Scientist: The starting design is a 75-residue minibinder against a DnaB-like helicase N-terminal domain-containing protein from Bacillaceae.

The target is: MTSKLFNQEAEQAVLGAILVEGSLIHECTLLPMHFSPGSHQLIFQAMRGVGGSRQEVDIVSVTTKLGDLLGQVGGLNYLCDLADAVLTTANFTFYEQYILEAFRLRETRKIASNLAENPERFAVHYQDLTRIQEFMQKETRKSKDILVKIYEDMGRETDGLS

The binder is: NFRRILRRIIRYFEKFIERYERRRRNGHDEELLRMARELHRFAEEILAENDEEEFQRKRRELADRVERFFRELRA

The predicted pose of the binder on its target:
């Protein structure tokens, strides 16, 4: 499986599933920051706002909550597209994990980039990587496998120089 | 399936129409009520559509018109 820094398919599946079955927002462990910046974060924020106010989460309530931001996310047509693509909500947890995988890869890449630019601050960057590892240890077995793969890729890069 | 979402939209406009018919209404409220009735009827037409290509075309048109309705409602 190819590692993804952004998993648009998983994000669309999660958002679509919530539009079809609104109760999933209350079972969802994701935060807006786990989604790609832009449209998906705004949509998920609206879903949380509706859910937090004891309203039923659906395409109508999410559209109303977005208000003037609706155009920025692709309009009601995009929300309809998300919902229309959903065949089943049974794999919801699976897609949540893929979103978290992509998020952790982006954070790891950011830390590695900062280390490459500022190697004198190694202790800070090491602490940040340790925090990512600790978070992954509280996740499913799949999240652990992702961390191992990232670590192996980093090792292969340095070994390729030898 | 989008048809479940479409039924949710139909229910929203049914409740909106019931509410606004019972209110004292100004000209803006009358225009919103007229738009809601048109959208409700169009949504039910779409729900009955059997041709998949026509269904998708009509539901995209509905989405644009509903978005316009919500903008007018906020105005």
């Amino acid at each position: 499986m190819t590692s993804k820094l952004f998993n648009q398919e998983a994000e669309q599946a999660v958002l679509g599933a919530i539009l079809v079955e609104g109760s999933l927002i209350h079972e969802c462990t994701l935060l807006p920051m786990h989604f790609s910046p832009g449209s998906h974060q705004l949509i998920f924020q609206a879903m949380r706002g509706v859910g937090g106010s004891r309203q039923e989460v659906d395409i109508v309530s999410v559209t109303t909550k977005l208000g003037d931001l609706l155009g920025q996310v692709g309009g009601l047509n995009y929300l309809c597209d998300l919902a229309d693509a959903v065949l089943t909500t049974a794999n919801f947890t699976f897609y949540e994990q893929y979103i978290l995988e992509a998020f952790r890869l982006r954070e790891t890449r950011k830390i590695a980039s900062n280390l490459a630019e500022n190697p004198e601050r190694f202790a800070v960057h090491y602490q940040d990587l340790t925090r990512i590892q600790e978070f992954m240890q509280k996740e499913t077995r799949k999240s652990k496998d992702i961390l191992v793969k990232i670590y192996e890729d980093m090792g292969r890069e340095t070994d390729g120089l030898s | 399936n989008f048809r479940r979402i479409l039924r949710r939209i139909i229910r929203y406009f049914e409740k909106f129409i019931e509410r606004y018919e019972r209110r004292r209404r100004n000209g803006h409220d009358e225009e919103l009520l007229r738009m809601a009735r048109e959208l409700h009827r169009f949504a039910e037409e779409i729900l009955a559509e059997n041709d998949e290509e026509e269904f998708q075309r009509k539901r995209r048109e509905l989405a644009d018109r509903v978005e316009r309705f919500f903008r007018e409602l906020r105005a």

How does it sit?

Colleague: All structures and binding outcomes here are computed, not measured. The binder's first helix lies against target D58, I59, V60 and C80. Its third helix crosses target L76 and N77, with salt bridges to target D68, D81 and D84 on the flanks.

Scientist: What does the binder mutation E67I do? This third-helix glutamate touches target L70 and hydrogen-bonds to the backbone of target L76.

Colleague: The candidate is predicted to bind far more weakly than the starting design. No reliable bound arrangement emerges. Isoleucine's side chain cannot hydrogen-bond, which may remove an anchor.

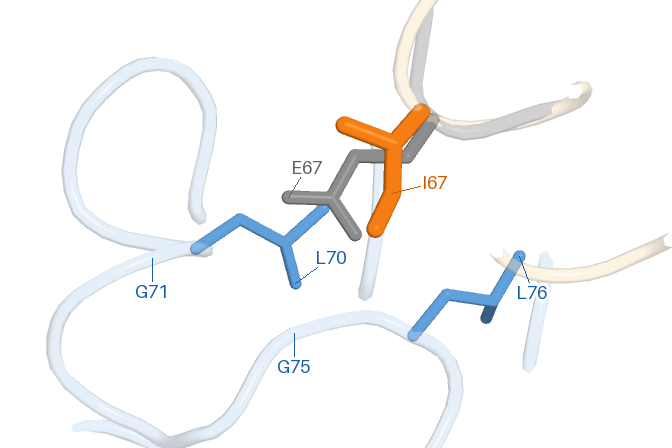
E67I is overlaid on the earlier pose near target L70 and L76, with the old side chain gray, the new one orange and target residues blue. Dashes in these pictures mark polar contacts in a single prediction; the description keeps to bonds found in a majority of the models.

Scientist: And R74L? Near that helix's end, the arginine meets target G67 and forms a salt bridge with target D68.

Colleague: It is much less likely to bind, by the model, and its placement is uncertain. Leucine is shorter and uncharged, so losing the salt bridge is a plausible cause.

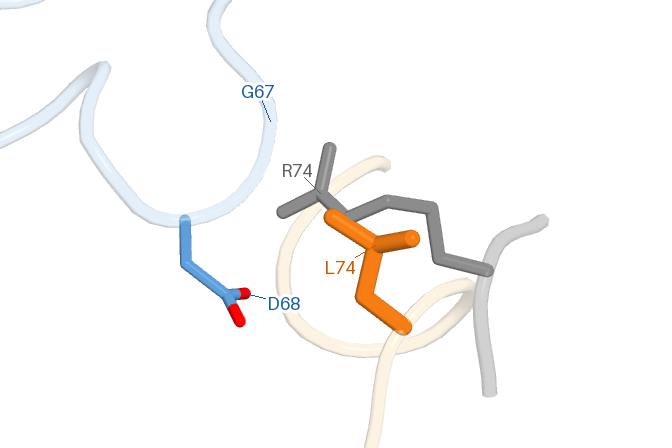
R74L is shown beside target G67 and D68.

Scientist: What about A63S with E67W? The third-helix alanine rests against target L76 and N77, while the glutamate holds the target L76 backbone.

Colleague: The modelled interaction gets much weaker, with no dependable pose. Tryptophan's bulk or serine's polarity could be responsible, but the pair doesn't separate them.

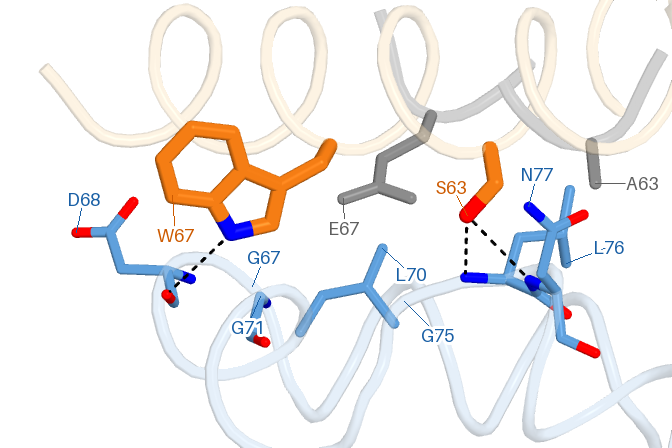
A63S and E67W appear with target L70, L76 and N77.

Scientist: Suppose E67Y alone replaces that glutamate beside target L70 and L76?

Colleague: This candidate is predicted to bind far worse, and the model cannot place it confidently. Tyrosine can hydrogen-bond, but like isoleucine and tryptophan, it probably cannot mimic a carboxylate meeting the target backbone.

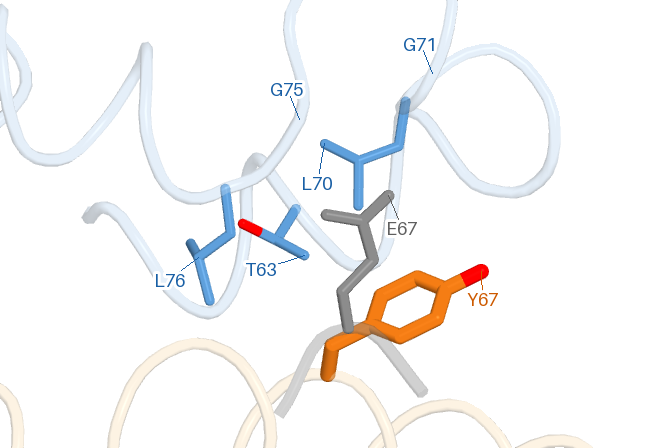
E67Y is drawn among target T63, L70, G75 and L76.

Scientist: How does R60N fare? This third-helix arginine pairs with target D81.

Colleague: It is expected to be a much weaker binder. There is no trustworthy pose, but short, neutral asparagine cannot keep the salt bridge, which may explain the loss.

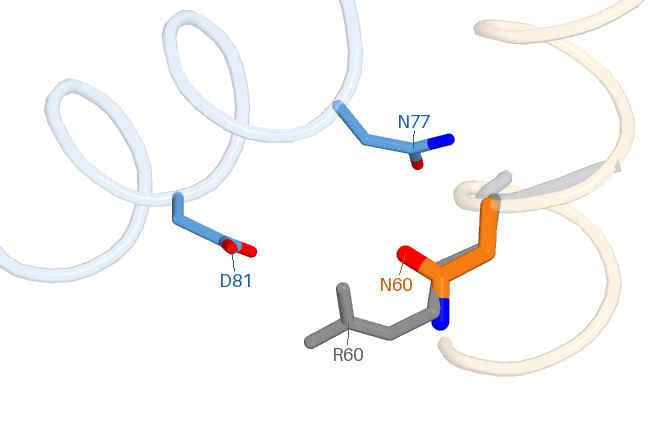
R60N is overlaid on the earlier pose beside target N77 and D81.

Scientist: What happens with N1M and I9F? The terminal asparagine only grazes target V86, and the first-helix isoleucine hardly reaches target V60.

Colleague: The candidate is predicted to bind far more tightly and becomes the parent sequence, the basis for further mutations and comparisons. Binder M1 lies against target V20 and V86, and binder F9 reaches target I59, V60 and L76. Both probably bury more hydrophobic surface, though neither can take the credit alone.

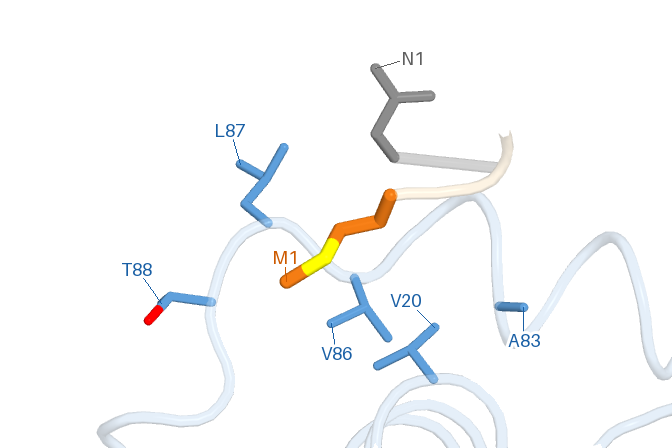
N1M is shown with target V20, A83 and V86.

Scientist: On that parent sequence, what does A63G do where alanine meets target L76 and N77?

Colleague: The modelled interaction gets far weaker. Glycine only brushes those residues, and the binder's N-terminal end loses contacts, although its third helix gains others. The missing methyl group may leave a gap, and glycine may also loosen the helix.

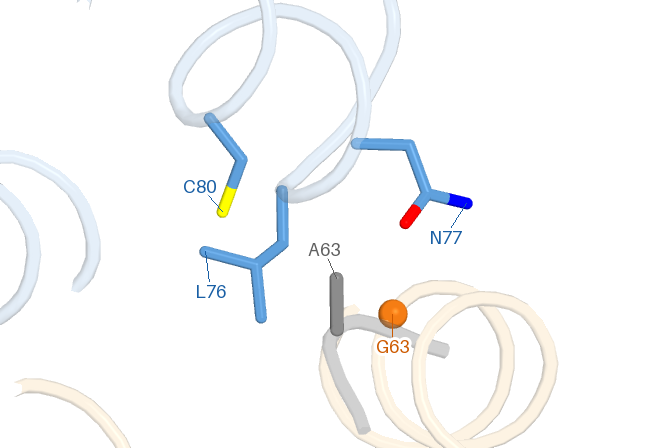
A63G appears beside target L76, N77 and C80.

Scientist: And F9Y, at the ring lying against target I59, V60 and L76?

Colleague: By the model, it is far less likely to bind. No clear pose emerges. The added hydroxyl may be costly to bury in this hydrophobic patch, or may simply not fit.

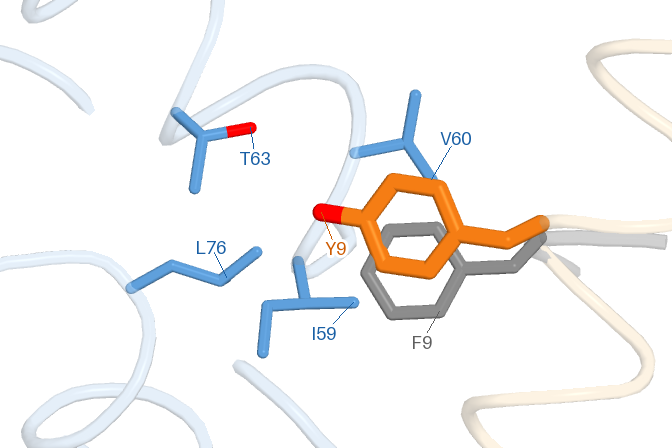
F9Y is drawn with target I59, V60 and L76.

Scientist: What about R59A together with A63G? The third-helix arginine bridges to target D81 and D84, and the alanine touches target L76 and N77.

Colleague: This pair is predicted to bind much worse and has no convincing placement. A63G is already very damaging alone, so the cost of removing the arginine remains unknown.

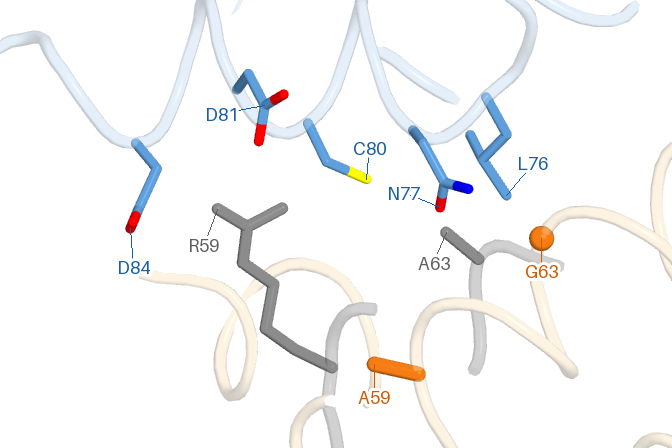
R59A and A63G are shown near target L76, N77, D81 and D84.

Scientist: How about F9N with R11H? The phenylalanine covers target I59, V60 and L76, while the nearby arginine has no consistent target contact.

Colleague: The result is expected to be a far weaker binder, with its pose unresolved. Trading a large hydrophobic ring for a small amide is the likelier cause, though R11H may contribute.

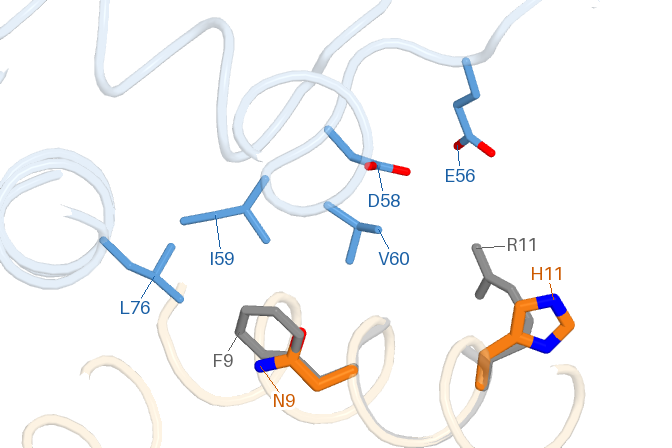
F9N and R11H are overlaid on the earlier pose near target D58, I59, V60 and L76.

Scientist: What does R74L do in this parent sequence, replacing the arginine by target G67 and D68?

Colleague: Again the candidate is predicted to bind far more weakly and cannot be placed reliably. The salt bridge seems to matter even with binder M1 and F9 present.

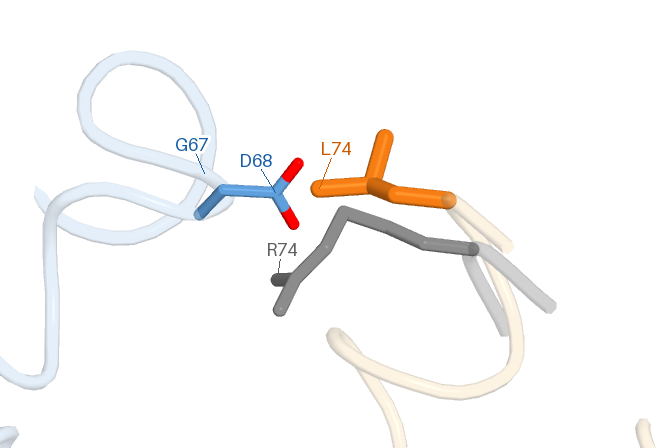
R74L appears with target G67 and D68.

Scientist: And V66M? This third-helix valine leans on target L76.

Colleague: The modelled interaction gets stronger, and this becomes the parent sequence. Methionine still touches target L76. Binder F9 now reaches target C80, and the binder R60 backbone hydrogen-bonds to target N77, while binder R59 loses its packing against target D84. A longer, flexible side chain may let the helices settle more snugly.

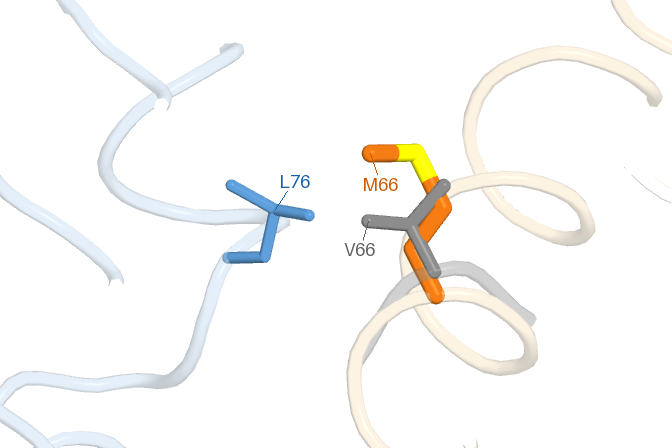
V66M is shown against target L76.

Scientist: What about F2L, where the first-helix phenylalanine touches target C80 and D84?

Colleague: It is predicted to bind better and is carried forward. Leucine keeps both contacts. Binder F70 gains contact with target T64, and binder R59 trades its salt bridge with target D84 for a hydrogen bond to target N77. The smaller hydrophobic side chain perhaps eases the overall fit.

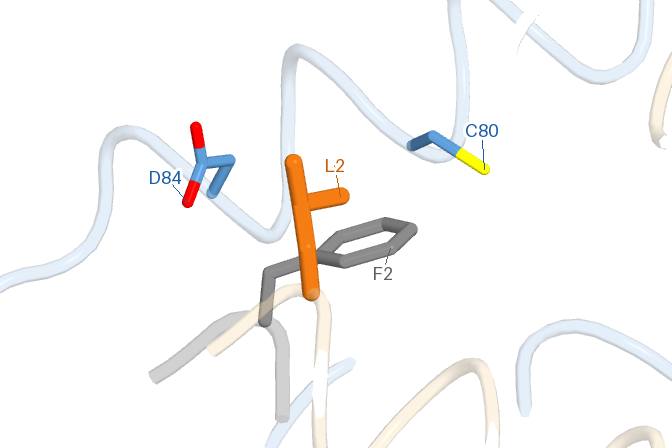
F2L is drawn beside target C80 and D84.

Scientist: Suppose L2Q comes with F9M? The leucine meets target C80 and D84, and the phenylalanine spans target I59, V60, L76 and C80.

Colleague: That candidate is less likely to bind, by the model. Glutamine hydrogen-bonds to target D84 but leaves target C80, and methionine retains only target L76. Binder R59 shifts from target N77 back to D84. Reduced hydrophobic coverage is a likely cause, but either mutation could be responsible.

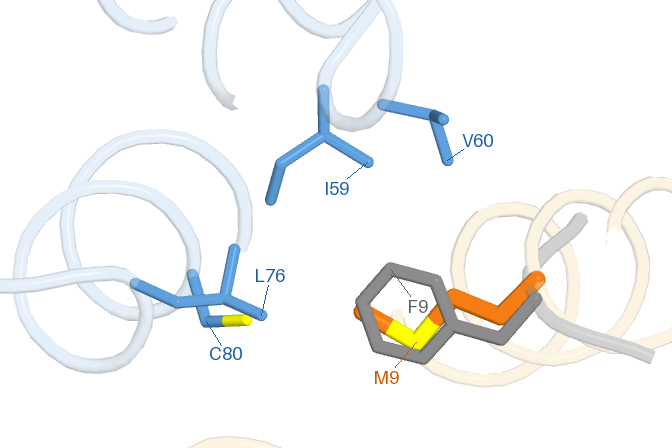
F9M appears among target I59, V60, L76 and C80.

Scientist: How do R23A in the first helix and E49N in a loop fare together? Neither original residue touches the target consistently.

Colleague: The pair is predicted to bind worse. Neither replacement makes a lasting contact, yet binder L2 loses target C80 and binder R59 loses its bond to target N77. The contacts don't explain how this arises.

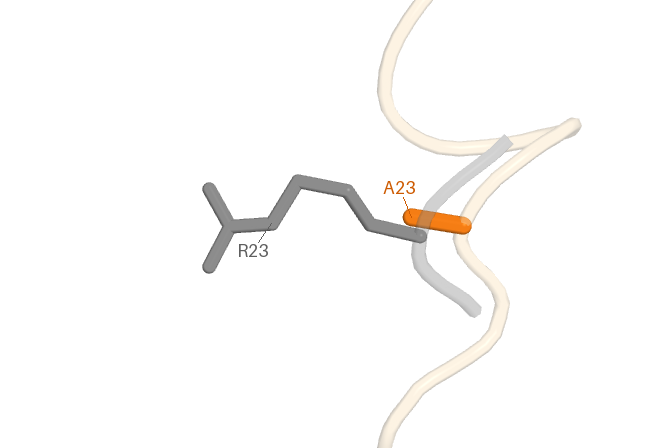
R23A is shown with no target residue close enough to draw.

Scientist: And R8Q? This first-helix arginine lies against target D58.

Colleague: The modelled interaction stays about the same, so the parent sequence is kept. Glutamine still touches target D58 and hydrogen-bonds to the target I59 backbone. Binder R4 reaches target V20, and binder Q56 bonds to target D84. These gains may merely offset losing a positive charge beside an aspartate.

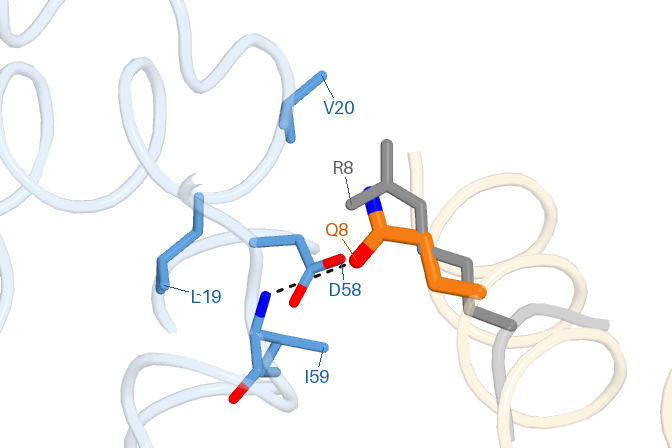
R8Q is drawn with target V20, D58 and I59.

Scientist: What does F70H do? That third-helix ring rests on target T63 and T64.

Colleague: The candidate is expected to be a much weaker binder, and no reliable pose is found. Smaller, more polar histidine probably covers the threonines' nonpolar surfaces less well.

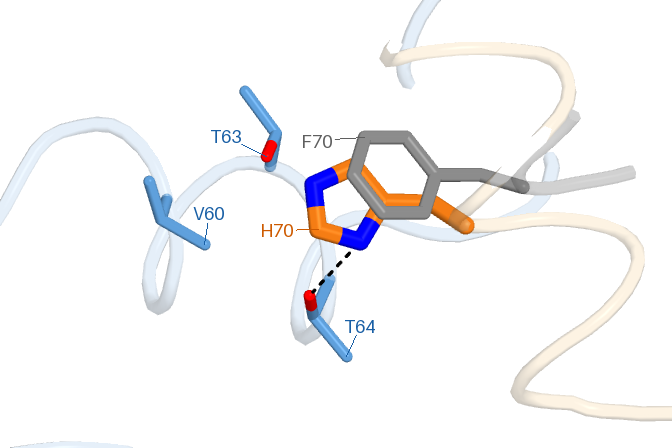
F70H appears near target V60, T63 and T64.

Scientist: What about M1R with A63V? The methionine touches target V20 and A83, and the alanine meets target L76 and N77.

Colleague: It is predicted to bind far more weakly. Arginine exchanges those hydrophobic contacts for a hydrogen bond to the target V86 backbone. Valine keeps alanine's partners, but binder R60 loses its hold on target N77. Lost burial or crowding by the branched valine could each explain it.

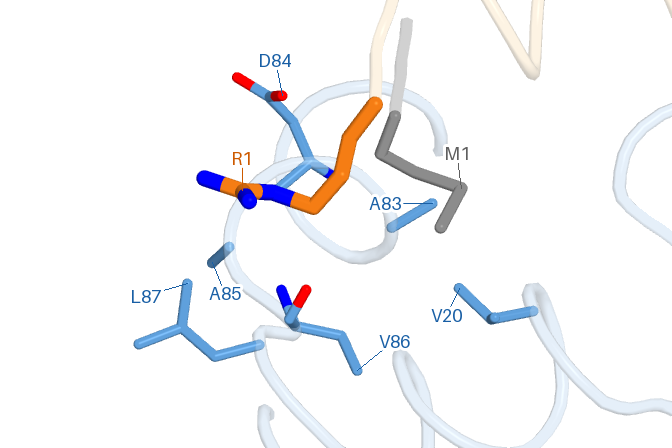
M1R is shown with target V20, A83 and V86.

Scientist: Which design comes out best overall?

Colleague: The one carrying N1M, F2L, I9F and V66M. It has a confidently modelled interface and is predicted to bind far more tightly than the starting design.

Its sequence is: MLRRILRRFIRYFEKFIERYERRRRNGHDEELLRMARELHRFAEEILAENDEEEFQRKRRELADRMERFFRELRA

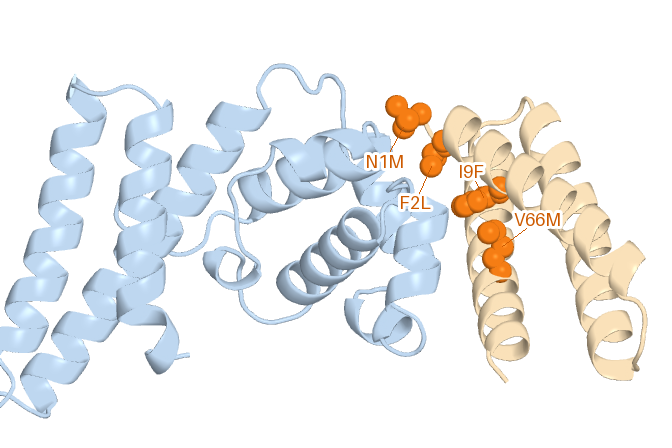
The whole final complex shows the target in pale blue and the binder in pale orange, with side chains that differ from the start as orange spheres.

Scientist: So what does this target want from a binder?

Colleague: The predictions favor hydrophobic coverage of target I59, V60, L76 and C80, using phenylalanine at binder position 9, leucine at 2 and methionine at 66. They also favor alanine at 63 against target L76 and N77, and phenylalanine at 70 over target T63 and T64. Methionine at 1 may help, though its effect is never isolated.

Around that core, they favor polar anchors: binder E67 at the target L76 backbone, and binder R74 by target D68. Binder R60 is worth keeping too, though its partner shifts from target D81 to N77. They disfavor hydrophobic or aromatic replacements at 67, leucine at 74, glycine at 63, and more polar side chains at 9 or 70.